Editing an antibody Fv against a GntR-type protein

The starting design was an antibody Fv that lay with its heavy-chain loops against a helix and the following loop of the target, and its light-chain loops against that loop and a nearby strand. The target was an HTH gntR-type domain-containing protein from Nonomuraea, possibly just one domain of it. Every structure and binding change described here is a computational prediction, not an observation.

Target: MSGRGTFVGPEDVPRVSRTVRPYERIAADIAQRIRAGELRPDFPIPSETTLMQQYDVAKGTVRRAVALLRGQGWVFTVEKRGSYVSQSEDWPEG

Starting design: VH: QVQLVQSGSELKKPGASVKVSCKASEYTFKNFGMNWVKQAPGQGFEWMGWITSYGGKTTYAQGFTGRFVFSLDTSVSTAYLQISSLKAEDTATYYCANIYSPSKRYWGQGTTVTVSS VL: DVVMTQTPPSLPVNPGEPASISCRSSQSVTDSNGDTYLHWYLQKPGQSPQLLIYKISNRLSGVPDRFSGSGSGTDFTLKISWVEAEDVGVYFCSQETQNSSTFGGGTKLEIK

The two are predicted to dock like this:
């Protein structure tokens, strides 16, 4: 990966693809589940244990994915209760 | 504003099939799921199940796992309920419903299917 | 499977009097996070259902404060502090999870 390209500015972006980390793929998939209506606003997202099983990843990876979703506005966390799907008004555009 | 517009009422004979449509306005349908609900004459509601645009994931309630098929056509923002081998007990008003959250719920106007010899 | 039992099935009430509708579940409907997705609907004659109260006691915007919901565990109540003519119709409780929903049998509210 170290030889995958040269960063020369926005106009000349190299063809080197950026490495997509596991937690980024998981967050994107969960966001798609939310947008598609599988995970509904004000309901909890699956538990950390369930997400570990569904995506076959370690707990730390799940926690990073949920943190990314929270920072983007897809989910919010209620202390001692869990993480919940945000209202659609709070979702990132597009 | 969200509107769910269902196809017109149907009169069918036992053994026939019916396909009820539910067209969503003002939304890309691929951004939400659709529930189906049955209300027999003079009776309460039975949740039949739901379908999403996430891989076409469906859930059918117990009692609706056989002759009932949900489908989506996201290109025209339309959900479908197909009932095959119609029986007298299928006589009911069928609703589509979009449930965004506990506080945001949108219902179609209902489609009455009458099954009569 | 959760069964929702609603009483009474018919409730004739004089205008200005209170009304109370009971909804009982066959098992606890509180999820592992402590949330209870128990809702109340009104279906006025010839109309689709409209949501009144969600998650036990939260009134939807525009619903008069004479409507209130309460309860826990398996026993839930919708109360109308005073009934007005516009309140006639069939009231339903419902319970849901992320992937399922069940409804009570309904209570027909009528003006005597």
């Amino acid at each position: 990966m170290s030889g995958r390209g040269t960063f020369v500015g926005p106009e000349d972006v190299p063809r080197v693809s950026r490495t997509v980390r596991p937690y980024e793929r998981i967050a994107a998939d969960i966001a798609q589940r939310i947008r598609a209506g599988e995970l509904r606003p004000d309901f909890p997202i699956p538990s950390e244990t369930t997400l570990m099983q569904q995506y076959d990843v370690a707990k730390g990876t799940v926690r990073r994915a949920v943190a990314l979703l929270r920072g983007q506005g897809w989910v919010f966390t209620v202390e001692k209760r869990g993480s919940y799907v945000s209202q659609s008004e709070d979702w990132p555009e597009g | 504003q969200v509107q769910l517009v269902q196809s017109g009422s149907e009169l069918k004979k036992p053994g026939a099939s019916v396909k009820v449509s539910c067209k969503a306005s003002e939304y890309t349908f691929k951004n939400f799921g659709m529930n189906w609900v049955k209300q027999a004459p003079g009776q309460g509601f039975e949740w039949m199940g739901w379908i999403t645009s996430y891989g076409g994931k469906t859930t059918y309630a117990q009692g609706f796992t056989g002759r009932f098929v949900f489908s989506l056509d996201t290109s025209v923002s339309t959900a479908y309920l197909q009932i095959s081998s119609l029986k007298a007990e299928d006589t009911a008003t069928y609703y589509c419903a979009n449930i965004y959250s506990p506080s945001k719920r949108y219902w179609g106007q209902g489609t009455t299917v009458t099954v009569s010899s | 499977d959760v069964v929702m039992t609603q009483t009474p099935p018919s409730l004739p009430v004089n205008p200005g009097e209170p009304a109370s509708i009971s909804c009982r579940s066959s098992q606890s409907v509180t999820d592992s996070n402590g949330d209870t997705y128990l809702h109340w609907y009104l279906q006025k004659p010839g109309q689709s259902p409209q949501l009144l109260i969600y998650k036990i006691s939260n009134r939807l915007s525009g619903v008069p404060d004479r409507f209130s919901g309460s309860g826990s565990g398996t026993d839930f109540t919708l109360k109308i502090s005073w009934v007005e003519a516009e309140d006639v119709g069939v009231y339903f409780c419902s319970q849901e999870t992320q992937n399922s929903s069940t409804f009570g049998g309904g209570t027909k509210l009528e003006i005597k």

The prefixes H: and L: mark the binder's heavy and light chains, and unprefixed residues belong to the target. Numbering is sequential along each chain. Each step edited the best design so far, called the template.

The first step combined H:N31L and L:D35K, and gave a large predicted loss. H:Asn31, in CDR-H1, had rested against Arg35. L:Asp35, in CDR-L1, had formed a salt bridge with Arg81 while packing against and hydrogen-bonding to Tyr84. The variant could not be placed reliably. Lysine might repel Arg81, but the edits were not separated.

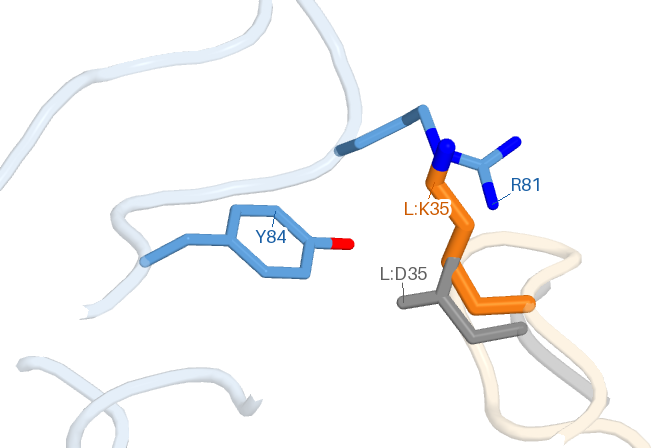
L:D35K is overlaid on the template's pose near Arg81 and Tyr84, with the old side chain gray, the new one orange and target residues blue. These views use one predicted model apiece and draw its polar contacts as dashes; only those that persist from model to model count as bonds in the text.

With H:S53F and L:D35F, the modelled interaction became much weaker, and no dependable pose emerged. H:Ser53, in CDR-H2, had only grazed Ala36. Phenylalanine there may have been too bulky, while at L:35 it could offer neither the salt bridge nor the hydrogen bond.

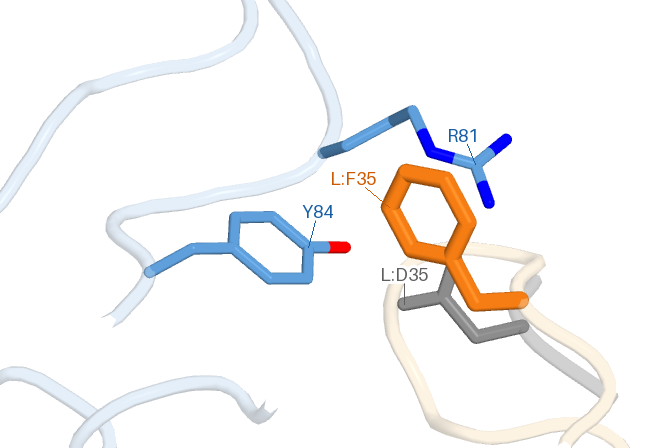
L:D35F is overlaid on the template's pose beside Arg81 and Tyr84.

The CDR-L1 pair L:N33D and L:G34P underperformed in silico. L:Asn33 had hydrogen-bonded to the backbone of Arg81, and L:Gly34 had bonded to that residue through its own backbone. Aspartate only brushed Arg81 and Tyr84, proline merely packed against Arg81, and the L:Asp35 salt bridge disappeared. Proline lacks a backbone NH and may have distorted the loop, though either edit could have contributed.

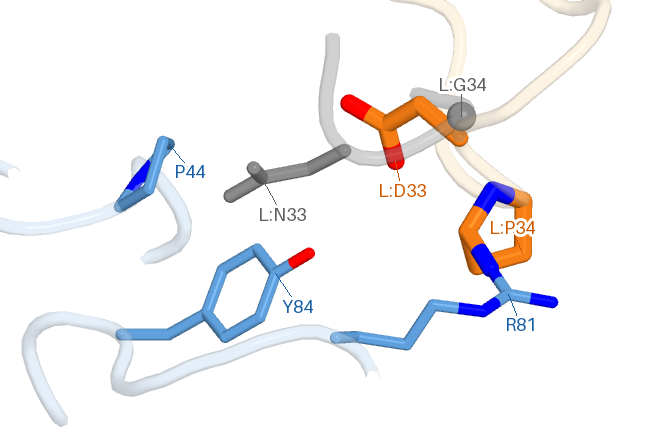
L:N33D and L:G34P are shown with Pro44, Arg81 and Tyr84.

L:S32D, in the same loop, left the modelled interaction about level. Neither serine nor aspartate held a steady target contact. Elsewhere, H:Tyr100 gained hydrogen bonds to Ser88, without a net benefit, and the edit was not kept.

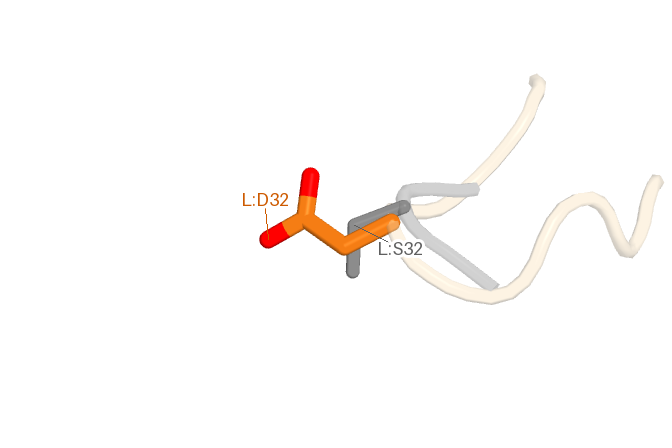
L:S32D is shown with no target residue close enough to draw.

A large predicted loss followed H:Y54F together with L:N33D. H:Tyr54, in CDR-H2, had hydrogen-bonded to Asp29 and packed against it, Gln32, Arg33 and Glu38. Phenylalanine lacks the hydroxyl, and aspartate lacks the amide with which L:Asn33 could donate a bond to the Arg81 backbone. With paired edits and no trustworthy pose, the cause stayed open.

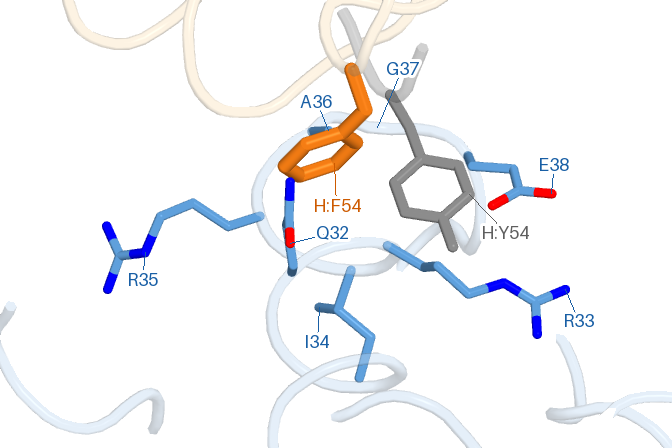
H:Y54F is overlaid on the template's pose beside the target stretch from Gln32 to Glu38.

L:Y37F, in CDR-L1, outperformed the template in silico. Tyrosine had hydrogen-bonded to the Asp42 backbone and packed against Phe43. Phenylalanine gave up that bond but lay against both Phe43 and Pro44, suggesting that this nonpolar patch suited a plain ring. Elsewhere, H:Tyr100 bonded to Ser88 and L:Asn33 packed against Arg81, while CDR-H1 contacts with Arg35 and Ala36 and the salt bridge from H:Lys104 to Glu89 were lost. This design became the template.

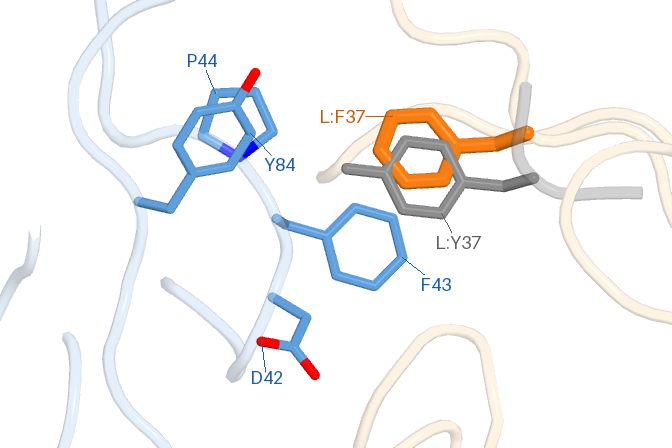
L:Y37F is shown with Asp42, Phe43, Pro44 and Tyr84.

L:D35N alone made the modelled interaction far weaker, leaving no reliable pose. Asparagine is nearly the size of aspartate and can still hydrogen-bond, but cannot form a salt bridge with Arg81. The negative charge therefore seemed to be what mattered, which also fits the earlier lysine and phenylalanine variants.

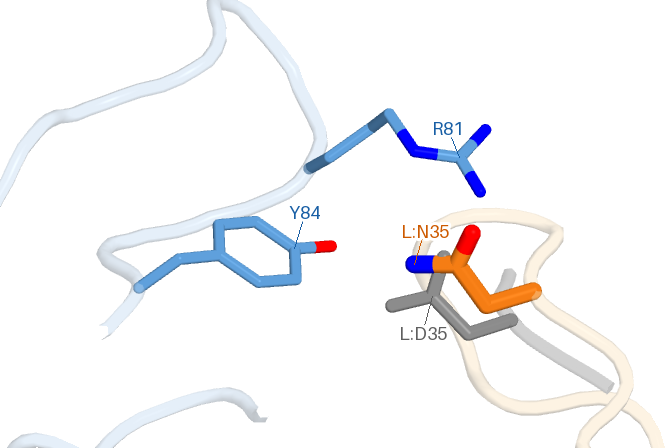
L:D35N is overlaid on the template's pose next to Arg81 and Tyr84.

H:Y100R, in CDR-H3, brought a predicted loss. Tyrosine had packed against Pro41 and hydrogen-bonded to the side chain and backbone of Ser88, whereas arginine only skimmed Arg40 and Pro41. A flexible, charged chain apparently could not replace the ring and its hydroxyl.

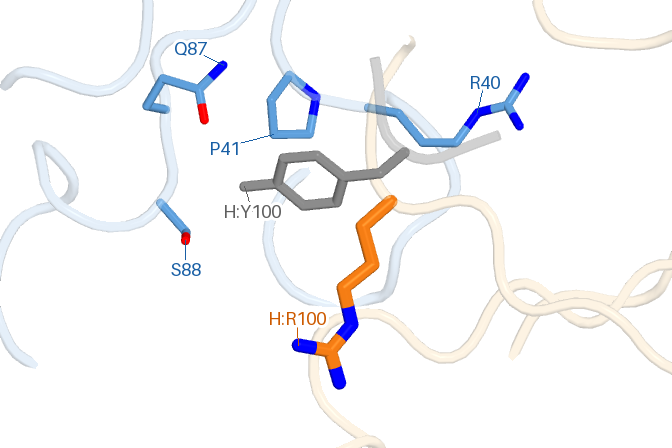
H:Y100R is shown with Arg40, Pro41, Gln87 and Ser88.

The next edit, H:T52D in CDR-H2, underperformed badly in silico. Threonine had packed against Glu38, and the variant had no convincing pose. Placing one carboxylate beside another was probably unfavorable.

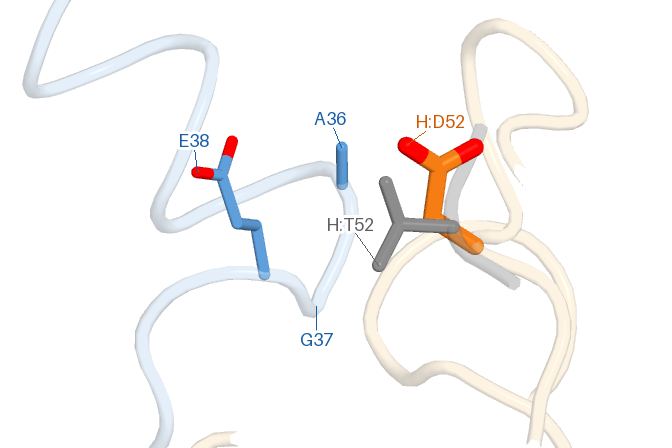
H:T52D is shown with Ala36, Gly37 and Glu38.

Pairing H:F32Y with H:T52K weakened the modelled interaction. H:Phe32, in CDR-H1, had been in faint contact with Ala36 and Gly37, and tyrosine made no steady contact. Lysine hardly reached Glu38 despite its opposite charge, and H:Trp50 and H:Lys57 lost their contacts with that glutamate. Salt bridges gained at Glu89 and Arg40 did not compensate. Position H:52 may prefer a compact, neutral residue, although the second edit clouds that reading.

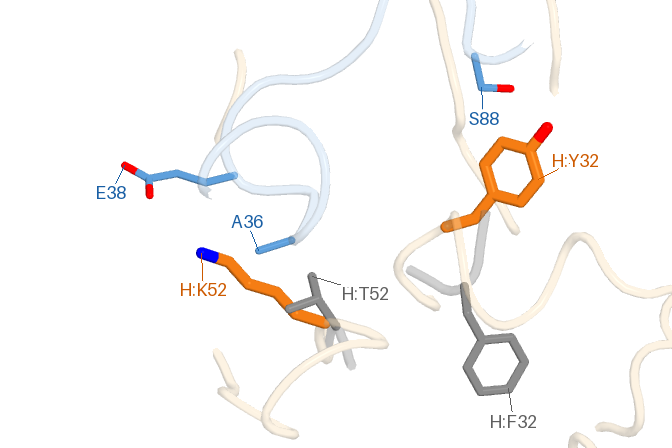
H:F32Y and H:T52K are shown with Ala36, Glu38 and Ser88, with the template overlaid on the new pose.

L:N33G produced a large predicted loss. In this template, asparagine packed against Pro44 and Arg81 and bonded to the Arg81 backbone. Glycine made only a bond to Arg81 from its own backbone. Removing the side chain probably cost both packing and loop rigidity.

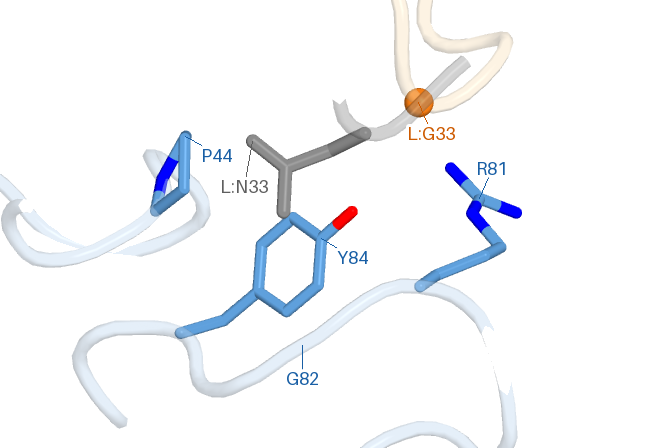
L:N33G is shown with Pro44, Arg81, Gly82 and Tyr84.

After H:Y100L and L:G34P, the modelled interaction was much weaker. Leucine lost the Ser88 bonds and scarcely met Pro41, while proline lost the Arg81 bond and just grazed Tyr84. CDR-H1 regained contacts with Arg35 and Ala36, but neighbors of the edits lost theirs with Arg40, Phe43 and Pro44. The loss could not be assigned to either edit alone.

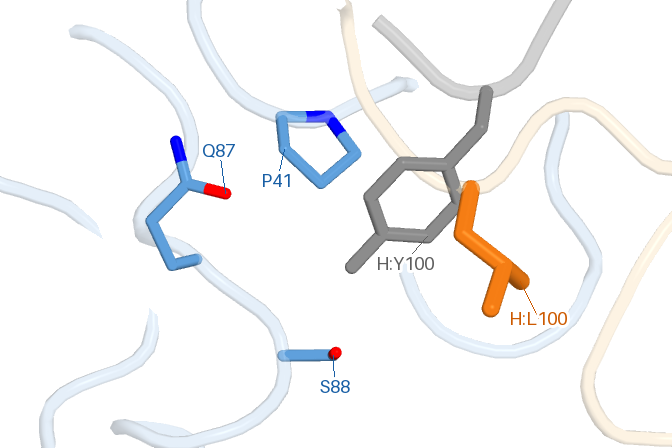
H:Y100L is shown with Pro41, Gln87 and Ser88.

H:I99S, in CDR-H3, made no clear predicted difference and was not carried forward. Isoleucine had bonded to Arg40 through its backbone, while serine lay only loosely near Gly37 and Arg40. New heavy-chain contacts with Ile34, Ala36 and Gly37 may have offset this and the packing lost at Asp42 and Arg81.

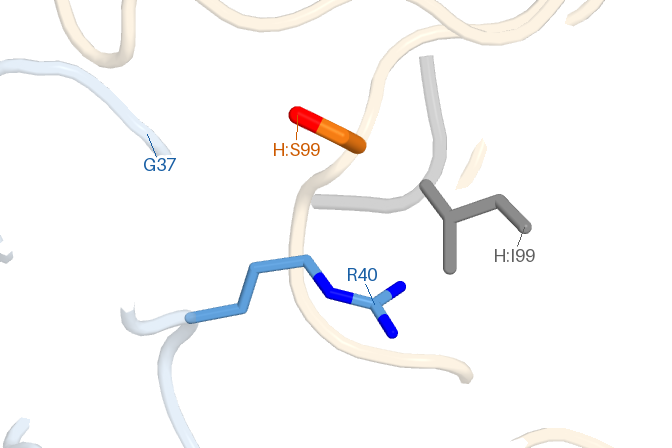
H:I99S is shown with Gly37 and Arg40.

Together, H:Y100W and H:P102D fell far below the template in silico, and the pose was unresolved. Tryptophan is larger than tyrosine and lacks its hydroxyl. H:Pro102, also in CDR-H3, had packed against Asp42 and Phe43, so aspartate there would bring like charges together. Either could explain the result.

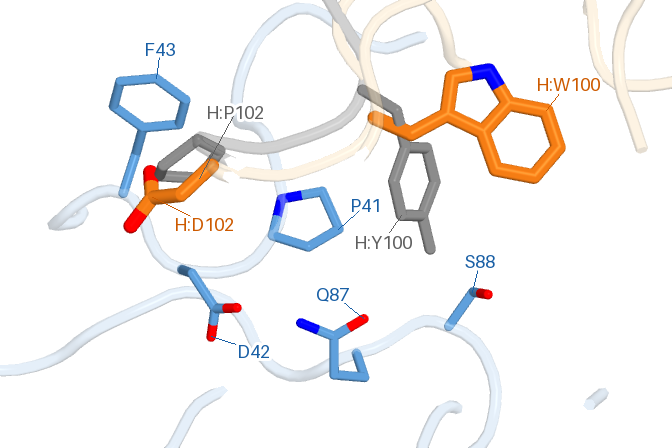
H:Y100W and H:P102D are overlaid on the template's pose with Pro41, Asp42, Phe43, Gln87 and Ser88.

L:G34Y gave a large predicted loss. Glycine's backbone bond to Arg81 vanished, and tyrosine made only glancing contact with Arg81 and Tyr84. H:Tyr100 also let go of Ser88, although salt bridges formed at Glu89 and Arg40. Taken with the proline variants, this suggested that the loop needed glycine's small size or backbone freedom.

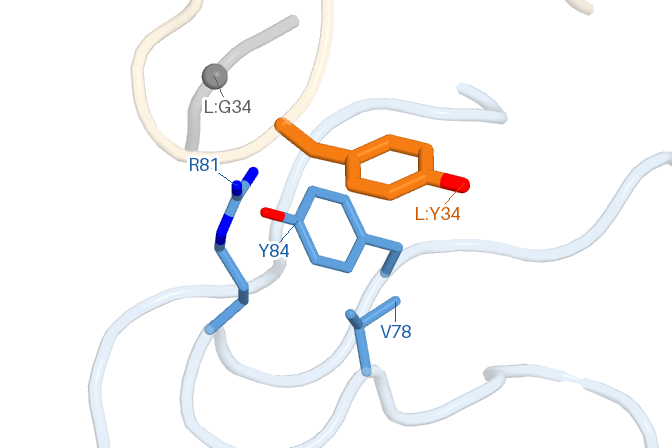
L:G34Y is shown with Val78, Arg81 and Tyr84, with the template overlaid on the new pose.

H:N35S with L:Q98R made the modelled interaction stronger. Position H:35, in CDR-H1, had no steady target contact before or after. L:Gln98, in CDR-L3, had packed against Leu39 and Phe43 and hydrogen-bonded with Arg40. Arginine retained the bond from its own backbone to Arg40, bonded to the backbones of Pro44 and Ile45, and packed against Pro46. H:Thr52 also gained packing on Gly37, and H:Ser53 a backbone bond with Ala36. Arginine's reach plausibly helped, but an indirect effect of the serine could not be excluded. Both edits were kept.

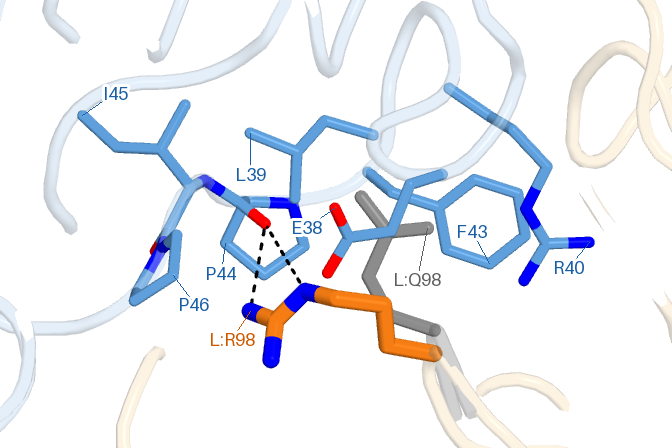
L:Q98R is shown with Glu38, Leu39, Arg40 and Phe43 through Pro46.

That design was the best overall, carrying L:Y37F, H:N35S and L:Q98R. It far outperformed the starting design in silico, and its interface was predicted with moderate confidence.

Final design: VH: QVQLVQSGSELKKPGASVKVSCKASEYTFKNFGMSWVKQAPGQGFEWMGWITSYGGKTTYAQGFTGRFVFSLDTSVSTAYLQISSLKAEDTATYYCANIYSPSKRYWGQGTTVTVSS VL: DVVMTQTPPSLPVNPGEPASISCRSSQSVTDSNGDTFLHWYLQKPGQSPQLLIYKISNRLSGVPDRFSGSGSGTDFTLKISWVEAEDVGVYFCSQETRNSSTFGGGTKLEIK

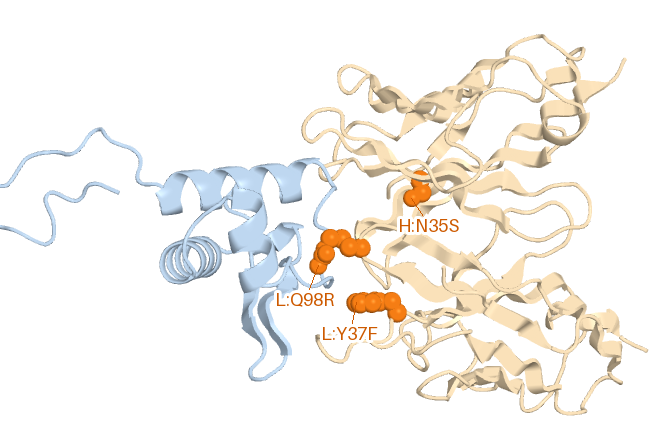
The whole final complex is shown with the target pale blue, the binder pale orange and the side chains that differ from the start as orange spheres.

For this target, the predictions favor a binder that grips the loop from Gly37 to Pro46 and the strand bearing Arg81 and Tyr84. On the light chain, they favor aspartate at L:35 facing Arg81, glycine at L:34, asparagine at L:33, and a nonpolar ring at L:37 against Phe43 and Pro44. Arginine at L:98, reaching the target backbone, was favored in company with serine at H:35.

On the heavy chain, they favor tyrosine at H:100 between Pro41 and Ser88, and a compact, neutral residue at H:52 beside Glu38. H:Trp50, H:Tyr54 and H:Pro102 also carried the modelled interface, though none was tested alone, while L:32 and H:99 each tolerated a substitution. The predictions argue against removing the charge at L:35, adding bulk at L:34, stripping the side chain from L:33, putting arginine at H:100, or placing an acid next to Glu38.